Antibody mutations against a RecA/RadA family phage recombinase

The surface this antibody Fv covers on the Methanococcus maripaludis RecA/RadA family phage recombinase is a mix of strands and loops. The strands offer leucine, tryptophan, glutamate and lysine side chains, while the loops add acidic groups, asparagines and exposed backbone.

Target sequence: MSVPPISGTLPTAQAPNTLVQLSSGNIVPATAGTTPVIQGILSPSGTKDEDGNIAAGTMANMEWFGVQIVKIKDGETIVAGDLINADPTTFEAIKDNVNGVFEVVRVRGSYADVWFK

Starting antibody: VH: DVQLQESGPSLVKPSQTLSLTCSVTGDSIDVNGWSWIRKFPGNRLEYMGYVMLSGYIGYNPSLKSRISITRDTSKNQYYLDLNSVTTEDTATYYCANRNLDYWGQGTLVTVSA VL: DIVLTQSPATLSVTPGNSVSLSCRASQSVRSEFHWYQQKSHESPRLLIKAASTRMSGIPSRFSGSGSGTDFTLSINSVETEDFGMYFCQQNYDNPFTFGGGTKLEIK

Backbone model:
């Protein structure tokens, strides 16, 4: 049974399939670092701007449950069984077996299937 | 608090299968990763492998033909099977979480004819 | 496999003096690197995670530094309870590996 995404305003443009959280009803970038706050990914279904990002100031969707597709930051060597964190600049998945919160279940090219449980 | 306890035989004959159980209390095994480590005589530690929340297993390649790690979430236990043991498998075996901040007390397993 | 080389193998020290233990990785592990203490008849105890983060309950005389390939555990003013084995460990790439250990003993 599918779980619906959570909708919210996206104040700042952000690439689809990158890591996000909720703040005061808005969808905002995930918090990176040693105490990350990651609640889901930014759905690619939103309105895109000229650069292919989900457009700032629009209503967007966060996918927050089950296996979700996350863009891997270029240069990362992520494999199944790794934990991920958010890159502090791009909010793509980076390998972090120390502070990471979500398990990679499969890698497909430059994307990881990540289990949001 | 999380606690881990190893159980199983202390003596195993060569060519047999070494089977150990780790019982976990204070946390559910399906929300973390869990591992087996052994310490040989002479203070050498070896990370044998781990099982993740999804059931993904990362084995040490040096053991991959002989090792099996499994879990039973209904009993909150996970298991080590090491096949075809030799005297060189004599060690103290520990269970721990994947990132090794919680350890069991260890159980000595001697492999001897 | 990533090889962790600890030096020295044995370190004899008079209580009250300070020591440093070295661990070198054969390739970069970034900061996915940890220090453990193991006293006789006990399980290993995590002292320092992620190269420099002291775990709760670990005395402030313990500190860790380094990144990439070269790592140091420092113990200021060694106390009698500190004697035992010290191991470094990486969990960057499978198989995860330990160093060979440094025995800290009374001089």
């Amino acid at each position: 049974m599918s779980v619906p995404p959570i909708s919210g305003t996206l104040p700042t443009a952000q690439a689809p399939n990158t890591l996000v959280q909720l703040s005061s009803g808005n969808i905002v970038p995930a918090t990176a670092g040693t105490t990350p706050v990651i609640q889901g990914i930014l759905s690619p279904s939103g309105t895109k701007d000229e650069d292919g990002n989900i457009a700032a100031g629009t209503m967007a969707n966060m996918e927050w449950f089950g296996v979700q597709i996350v863009k891997i930051k270029d240069g990362e060597t992520i494999v199944a069984g790794d934990l991920i964190n958010a890159d502090p600049t791009t909010f793509e998945a980076i390998k972090d077996n120390v502070n990471g919160v979500f398990e990679v279940v499969r890698v497909r090219g430059s994307y990881a299937d990540v289990w949001f449980k | 608090d999380v606690q881990l306890q190893e159980s199983g035989p202390s003596l195993v004959k060569p060519s047999q299968t070494l089977s150990l159980t780790c019982s976990v209390t204070g946390d559910s095994i399906d929300v973390n990763g869990w591992s087996w480590i052994r310490k040989f005589p002479g203070n050498r530690l070896e990370y044998m492998g781990y099982v993740m929340l999804s059931g993904y297993i990362g084995y040490n390649p040096s053991l991959k033909s002989r090792i099996s790690i499994t879990r039973d979430t209904s009993k909150n236990q996970y298991y080590l099977d090491l096949n075809s043991v030799t005297t060189e498998d004599t060690a103290t075996y520990y269970c721990a979480n994947r990132n090794l901040d919680y350890w069991g007390q260890g159980t000595l397993v001697t492999v001897s004819a | 496999d990533i090889v962790l080389t600890q030096s020295p193998a044995t370190l004899s020290v008079t209580p009250g003096n300070s020591v440093s233990l070295s661990c070198r990785a054969s390739q970069s592990v970034r900061s996915e690197f940890h220090w453990y203490q193991q006293k006789s008849h006990e399980s290993p105890r995590l002292l320092i995670k992620a190269a420099s983060t002291r775990m709760s309950g670990i005395p402030s005389r313990f500190s860790g530094s380094g990144s990439g390939t070269d790592f140091t555990l420092s113990i200021n003013s060694v106390e009698t309870e500190d004697f035992g084995m010290y191991f470094c460990q990486q969990n960057y790439d499978n198989p995860f590996t330990f160093g060979g250990g440094t025995k800290l003993e009374i001089k």

Antibody residues carry H: for the heavy chain or L: for the light chain, and target residues have no prefix. Numbering runs sequentially along each chain. Every structure and outcome here is a computed prediction, not a laboratory measurement.

The first variant is H:Y56F/H:R98S. In the starting design, H:Y56 in CDR-H2 rests against A80 and G81, and H:R98 in CDR-H3 hydrogen bonds to N97 and the G81 backbone. This variant is predicted to bind far more weakly than the start. It has no reliable placement on the target, so its contacts cannot be read. Losing the arginine's bonds is a plausible cause, but the two mutations cannot be separated.

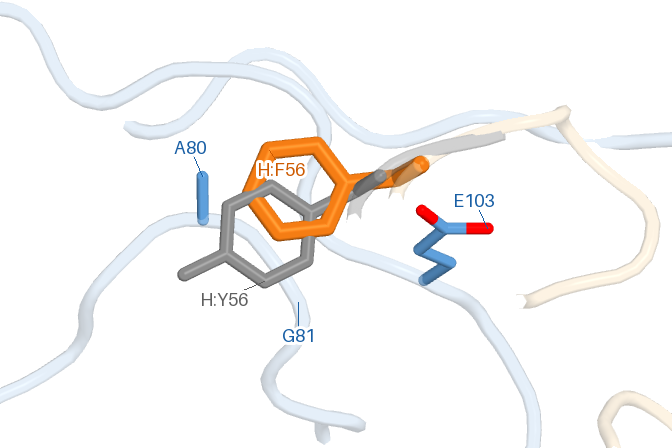
H:Y56F is overlaid on the earlier pose near A80, G81 and E103, with the old side chain gray, the new one orange and target residues blue. In every panel, a dashed line is a polar contact in that particular model; the text counts only contacts that most of the models share.

H:S54D/L:R30L changes a CDR-H2 serine that hydrogen bonds to E103 and touches W115, and a CDR-L1 arginine that forms a salt bridge with E76. Swap these in and the antibody ends up a far weaker predicted binder than the start. Its bound arrangement is uncertain. Placing an acid beside E103 and removing the salt bridge could each contribute.

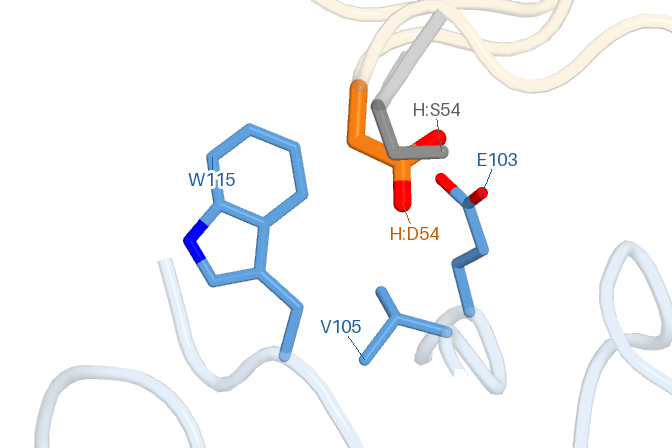
H:S54D is overlaid on the earlier pose beside E103, V105 and W115.

L:R30S/L:Y92F replaces the same partner of E76, along with a CDR-L3 tyrosine that lies against K95 and bonds to it through its own backbone. Predicted affinity turns out far lower than that of the start, which remains the current lead. Again no trustworthy pose emerges. Serine cannot form the salt bridge, which may explain the loss.

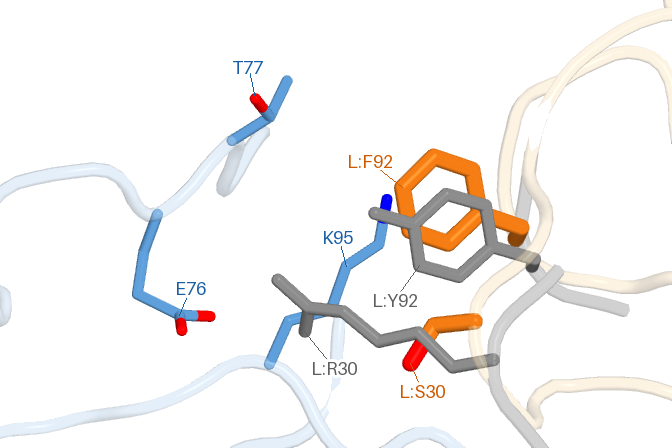
L:R30S/L:Y92F is shown with E76, T77 and K95.

L:Y92F alone removes the hydroxyl from the ring beside K95. This variant is predicted to bind more strongly and becomes the current lead. L:F92 keeps both contacts with K95. Elsewhere, H:Y56 gains a hydrogen bond to the A80 backbone, while the backbone bonds from H:D30 to K117 and from H:L53 to E103 disappear. These shifts do not clearly explain the gain, but the result points to L:R30S as the harmful half of the previous pair.

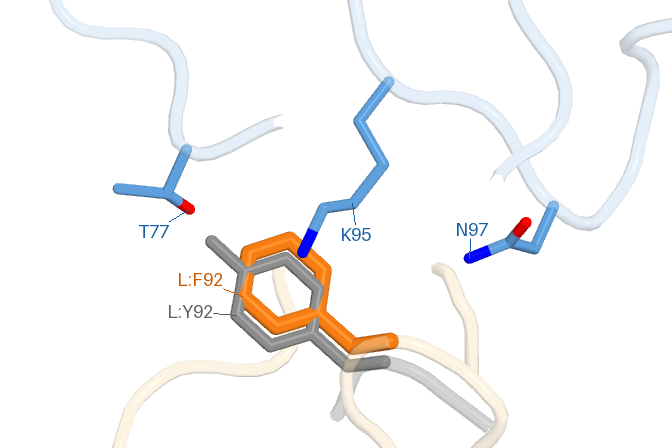
L:Y92F is shown with T77, K95 and N97.

H:Y56H alters the ring that covers A80 and G81 and now bonds to the A80 backbone. With histidine swapped in, modelled binding is about level with the current lead, and the tyrosine stays. Histidine reproduces those contacts, although H:M52 loses touch with L83 and H:S54 loses its backbone bond to E103. A smaller polar ring apparently serves about as well here.

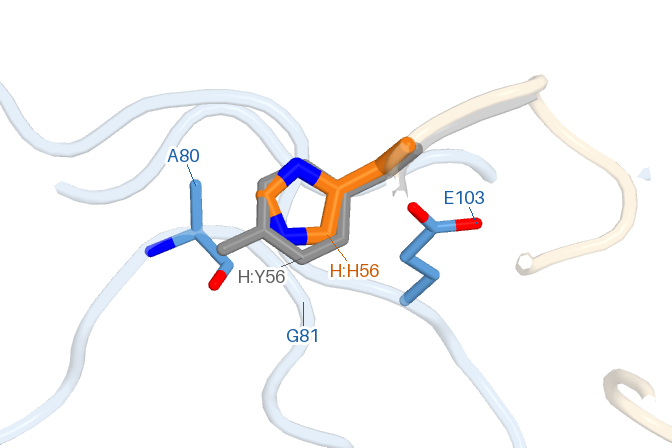
H:Y56H is shown with A80, G81 and E103.

H:N99L replaces a CDR-H3 amide that hydrogen bonds to the N97 backbone. Computed affinity comes out lower, and the mutation is dropped. Leucine only grazes N97 and V98, while H:L53 regains its backbone bond to E103. The likely cost is giving up a hydrogen bond for almost no packing in return.

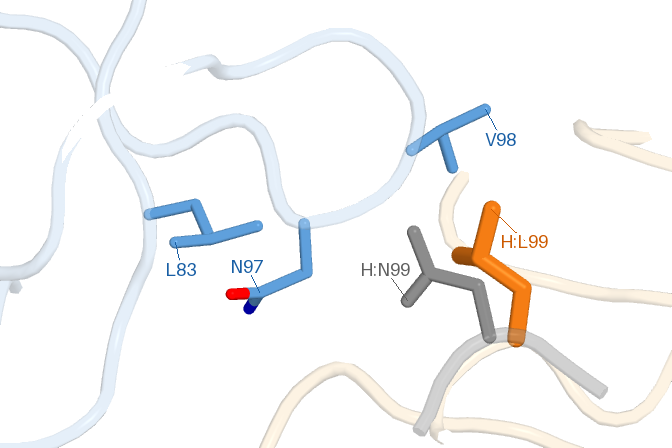
H:N99L is shown with L83, N97 and V98.

L:N91T changes a CDR-L3 asparagine that holds N97 twice, through its backbone and its side chain. This variant is expected to bind far more weakly than the current lead and is set aside. Threonine keeps only the bond made by its backbone, and H:N99 also loses its bond to N97. New contacts from H:L53 to W115 and K117, and from L:R30 to the K95 backbone, do not compensate. The asparagine probably supports a shared network around N97.

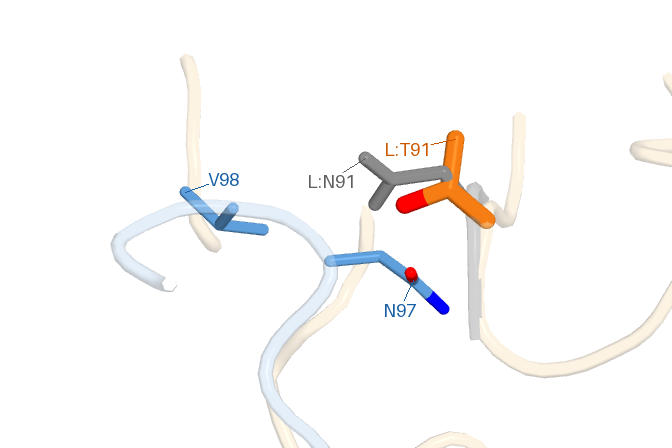
L:N91T is shown with N97 and V98.

H:S54T adds a methyl group to the serine that touches W115 and bonds to E103 through both backbone and hydroxyl. Swap it in and the antibody is a weaker predicted binder, so serine stays. Threonine retains both bonds and presses against E103 as well as W115. The contacts show no obvious loss, though a branched side chain may fit this spot poorly.

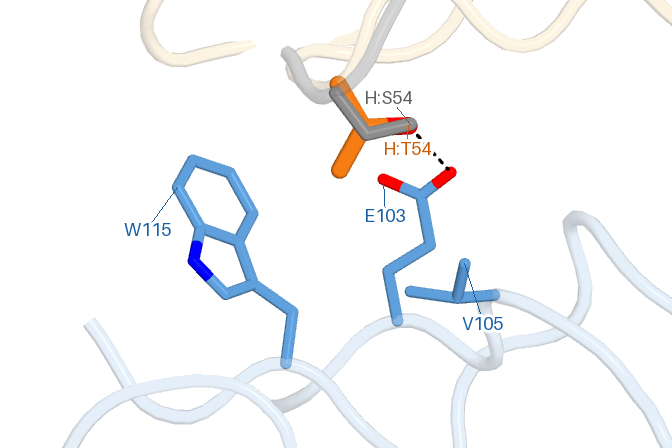
H:S54T is shown with E103, V105 and W115.

H:S54I puts a hydrocarbon side chain in place of that same serine next to E103 and W115. Predicted affinity turns out far lower, leaving the current lead unchanged. Isoleucine contacts E103, V105 and W115 but makes neither hydrogen bond. Together with the threonine result, this suggests that both small size and a hydroxyl matter.

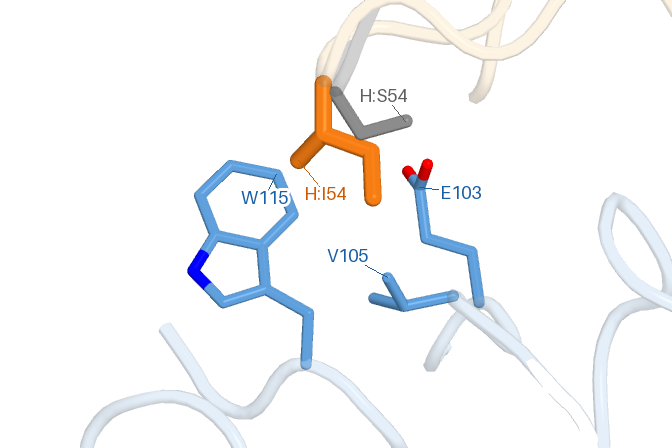
H:S54I is shown with E103, V105 and W115.

H:L53V shortens a CDR-H2 leucine that only brushes E103, W115 and K117. This variant is predicted to bind about as strongly as the current lead and is not carried forward. Valine settles against W115, and L:R30 gains a bond to the K95 backbone. Extra packing at this position seems to count for little.

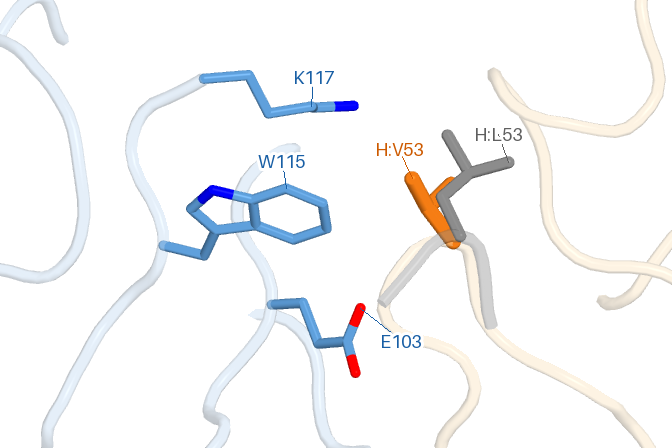
H:L53V is shown with E103, W115 and K117.

L:E32M replaces a CDR-L1 glutamate that contacts D96, N97 and V98 and bonds to the N97 backbone, with its negative charge close to that of D96. Swap in methionine and the antibody ends up a stronger predicted binder, making this the current lead. L:M32 lies along K95, D96, N97 and V98, and L:R30 adds a bond to the K95 backbone. Relief of charge repulsion, helped by flexible nonpolar packing, probably outweighs the lost hydrogen bond.

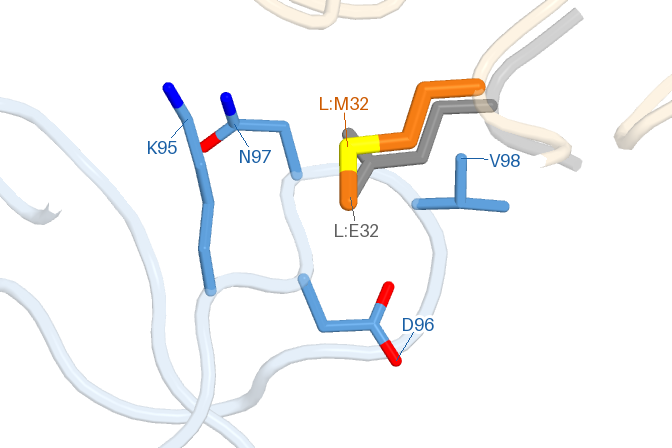
L:E32M is shown with K95, D96, N97 and V98.

H:Y50M/H:R98S changes a CDR-H2 tyrosine in marginal contact with G81, plus the arginine bonded to G81 and N97. Modelled affinity comes out far lower, and neither mutation is kept. Neither new side chain holds a stable contact with the target, and L:H34 comes away from V98. The arginine's bonds are the most evident loss, although removing the aromatic ring may also matter.

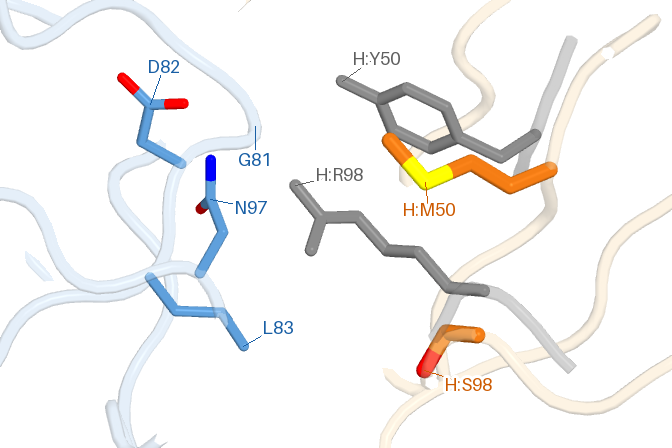
H:Y50M/H:R98S is shown with G81, D82, L83 and N97.

H:N32M/H:R98P replaces a CDR-H1 asparagine resting on L83 and the same arginine bridging G81 and N97. This variant is predicted to bind far more weakly than the current lead and is dropped. Neither replacement engages the target consistently, and proline may also distort CDR-H3. All three variants lacking H:R98 fare badly, which suggests that it matters, though none changes it alone.

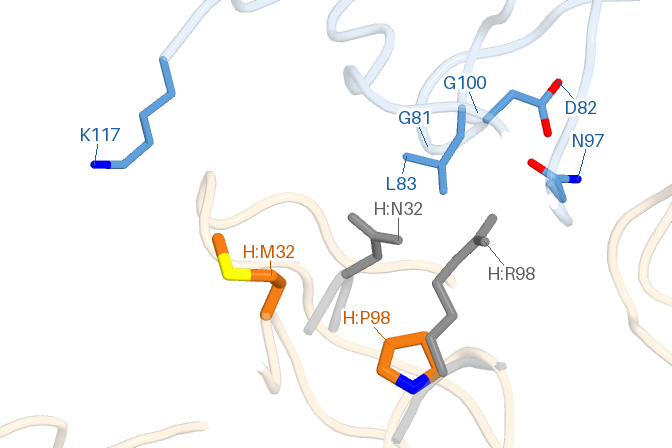
H:N32M/H:R98P is shown with G81, D82, L83, N97, G100 and K117.

H:Y50F/H:L53P alters two lightly engaged CDR-H2 residues, the first near G81 and the second near E103, W115 and K117. With both swapped in, predicted binding is stronger, and the variant becomes the current lead. The new residues remain at the fringe of contact, while H:N32 leaves L83 and H:Y56 loses its bond to A80. The contacts do not explain the gain. Proline might stiffen the loop, but neither mutation can be credited alone.

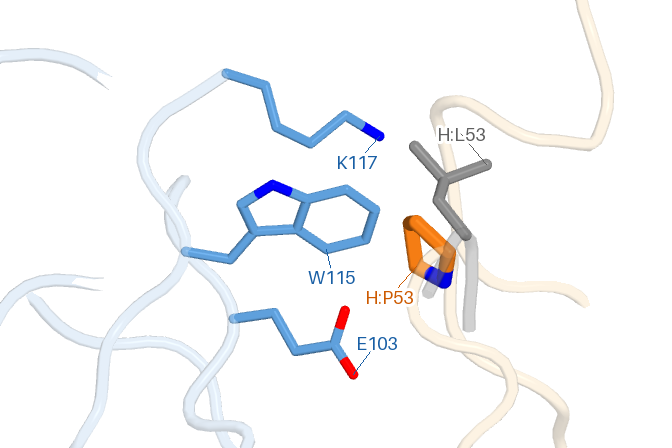
H:L53P is shown with E103, W115 and K117.

L:M32D/L:N91S replaces the methionine now lying against K95, D96 and V98, and the asparagine that bonds twice to N97. Computed affinity turns out far lower, so the current lead stands. Aspartate touches V98 but returns a negative charge to the vicinity of D96. Serine keeps only its backbone bond to N97, and H:N99 loses its bond there too, as happens with L:N91T. Both mutations plausibly contribute.

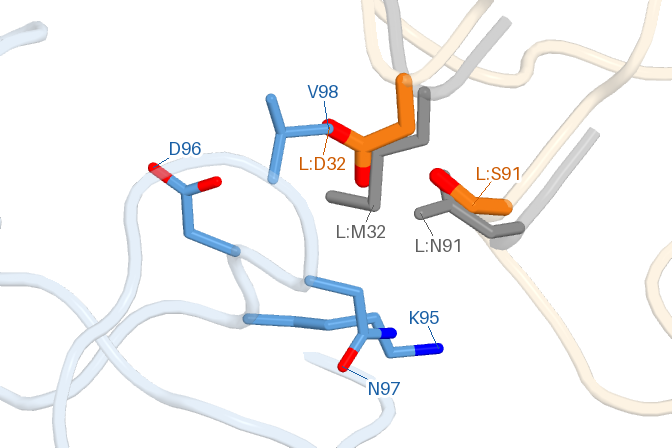
L:M32D/L:N91S is shown with K95, D96, N97 and V98.

The best design overall carries H:Y50F/H:L53P/L:E32M/L:Y92F. It is predicted to bind far more strongly than the start, and its interface is modelled with confidence.

Final antibody: VH: DVQLQESGPSLVKPSQTLSLTCSVTGDSIDVNGWSWIRKFPGNRLEYMGFVMPSGYIGYNPSLKSRISITRDTSKNQYYLDLNSVTTEDTATYYCANRNLDYWGQGTLVTVSA VL: DIVLTQSPATLSVTPGNSVSLSCRASQSVRSMFHWYQQKSHESPRLLIKAASTRMSGIPSRFSGSGSGTDFTLSINSVETEDFGMYFCQQNFDNPFTFGGGTKLEIK

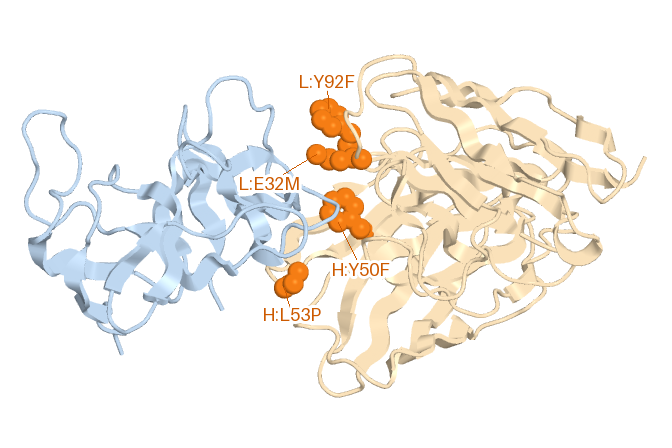
The whole final complex shows the target in pale blue and the antibody in pale orange, with side chains that differ from the start as orange spheres.

The predictions favor a binder that surrounds N97 with hydrogen bonds, using asparagines at L:91 and H:99 and, on the evidence of paired mutations, an arginine at H:98 that also reaches G81. They favor a small serine at H:54 for E103 and an arginine at L:30 opposite E76. Beside D96 they prefer neutral, flexible methionine at L:32, and against K95 they prefer phenylalanine to tyrosine at L:92. The packing of H:M52 on L83 and E103 and the salt bridge from L:D93 to K95 are present in the final design but untested by mutation.

There is more latitude at H:56, where tyrosine and histidine perform alike, and at H:53, where valine is tolerated and proline is favored together with H:F50. The predictions argue against an acid next to D96, bulkier or branched side chains at H:54, removal of either arginine, and replacement of the amides that hold the N97 backbone.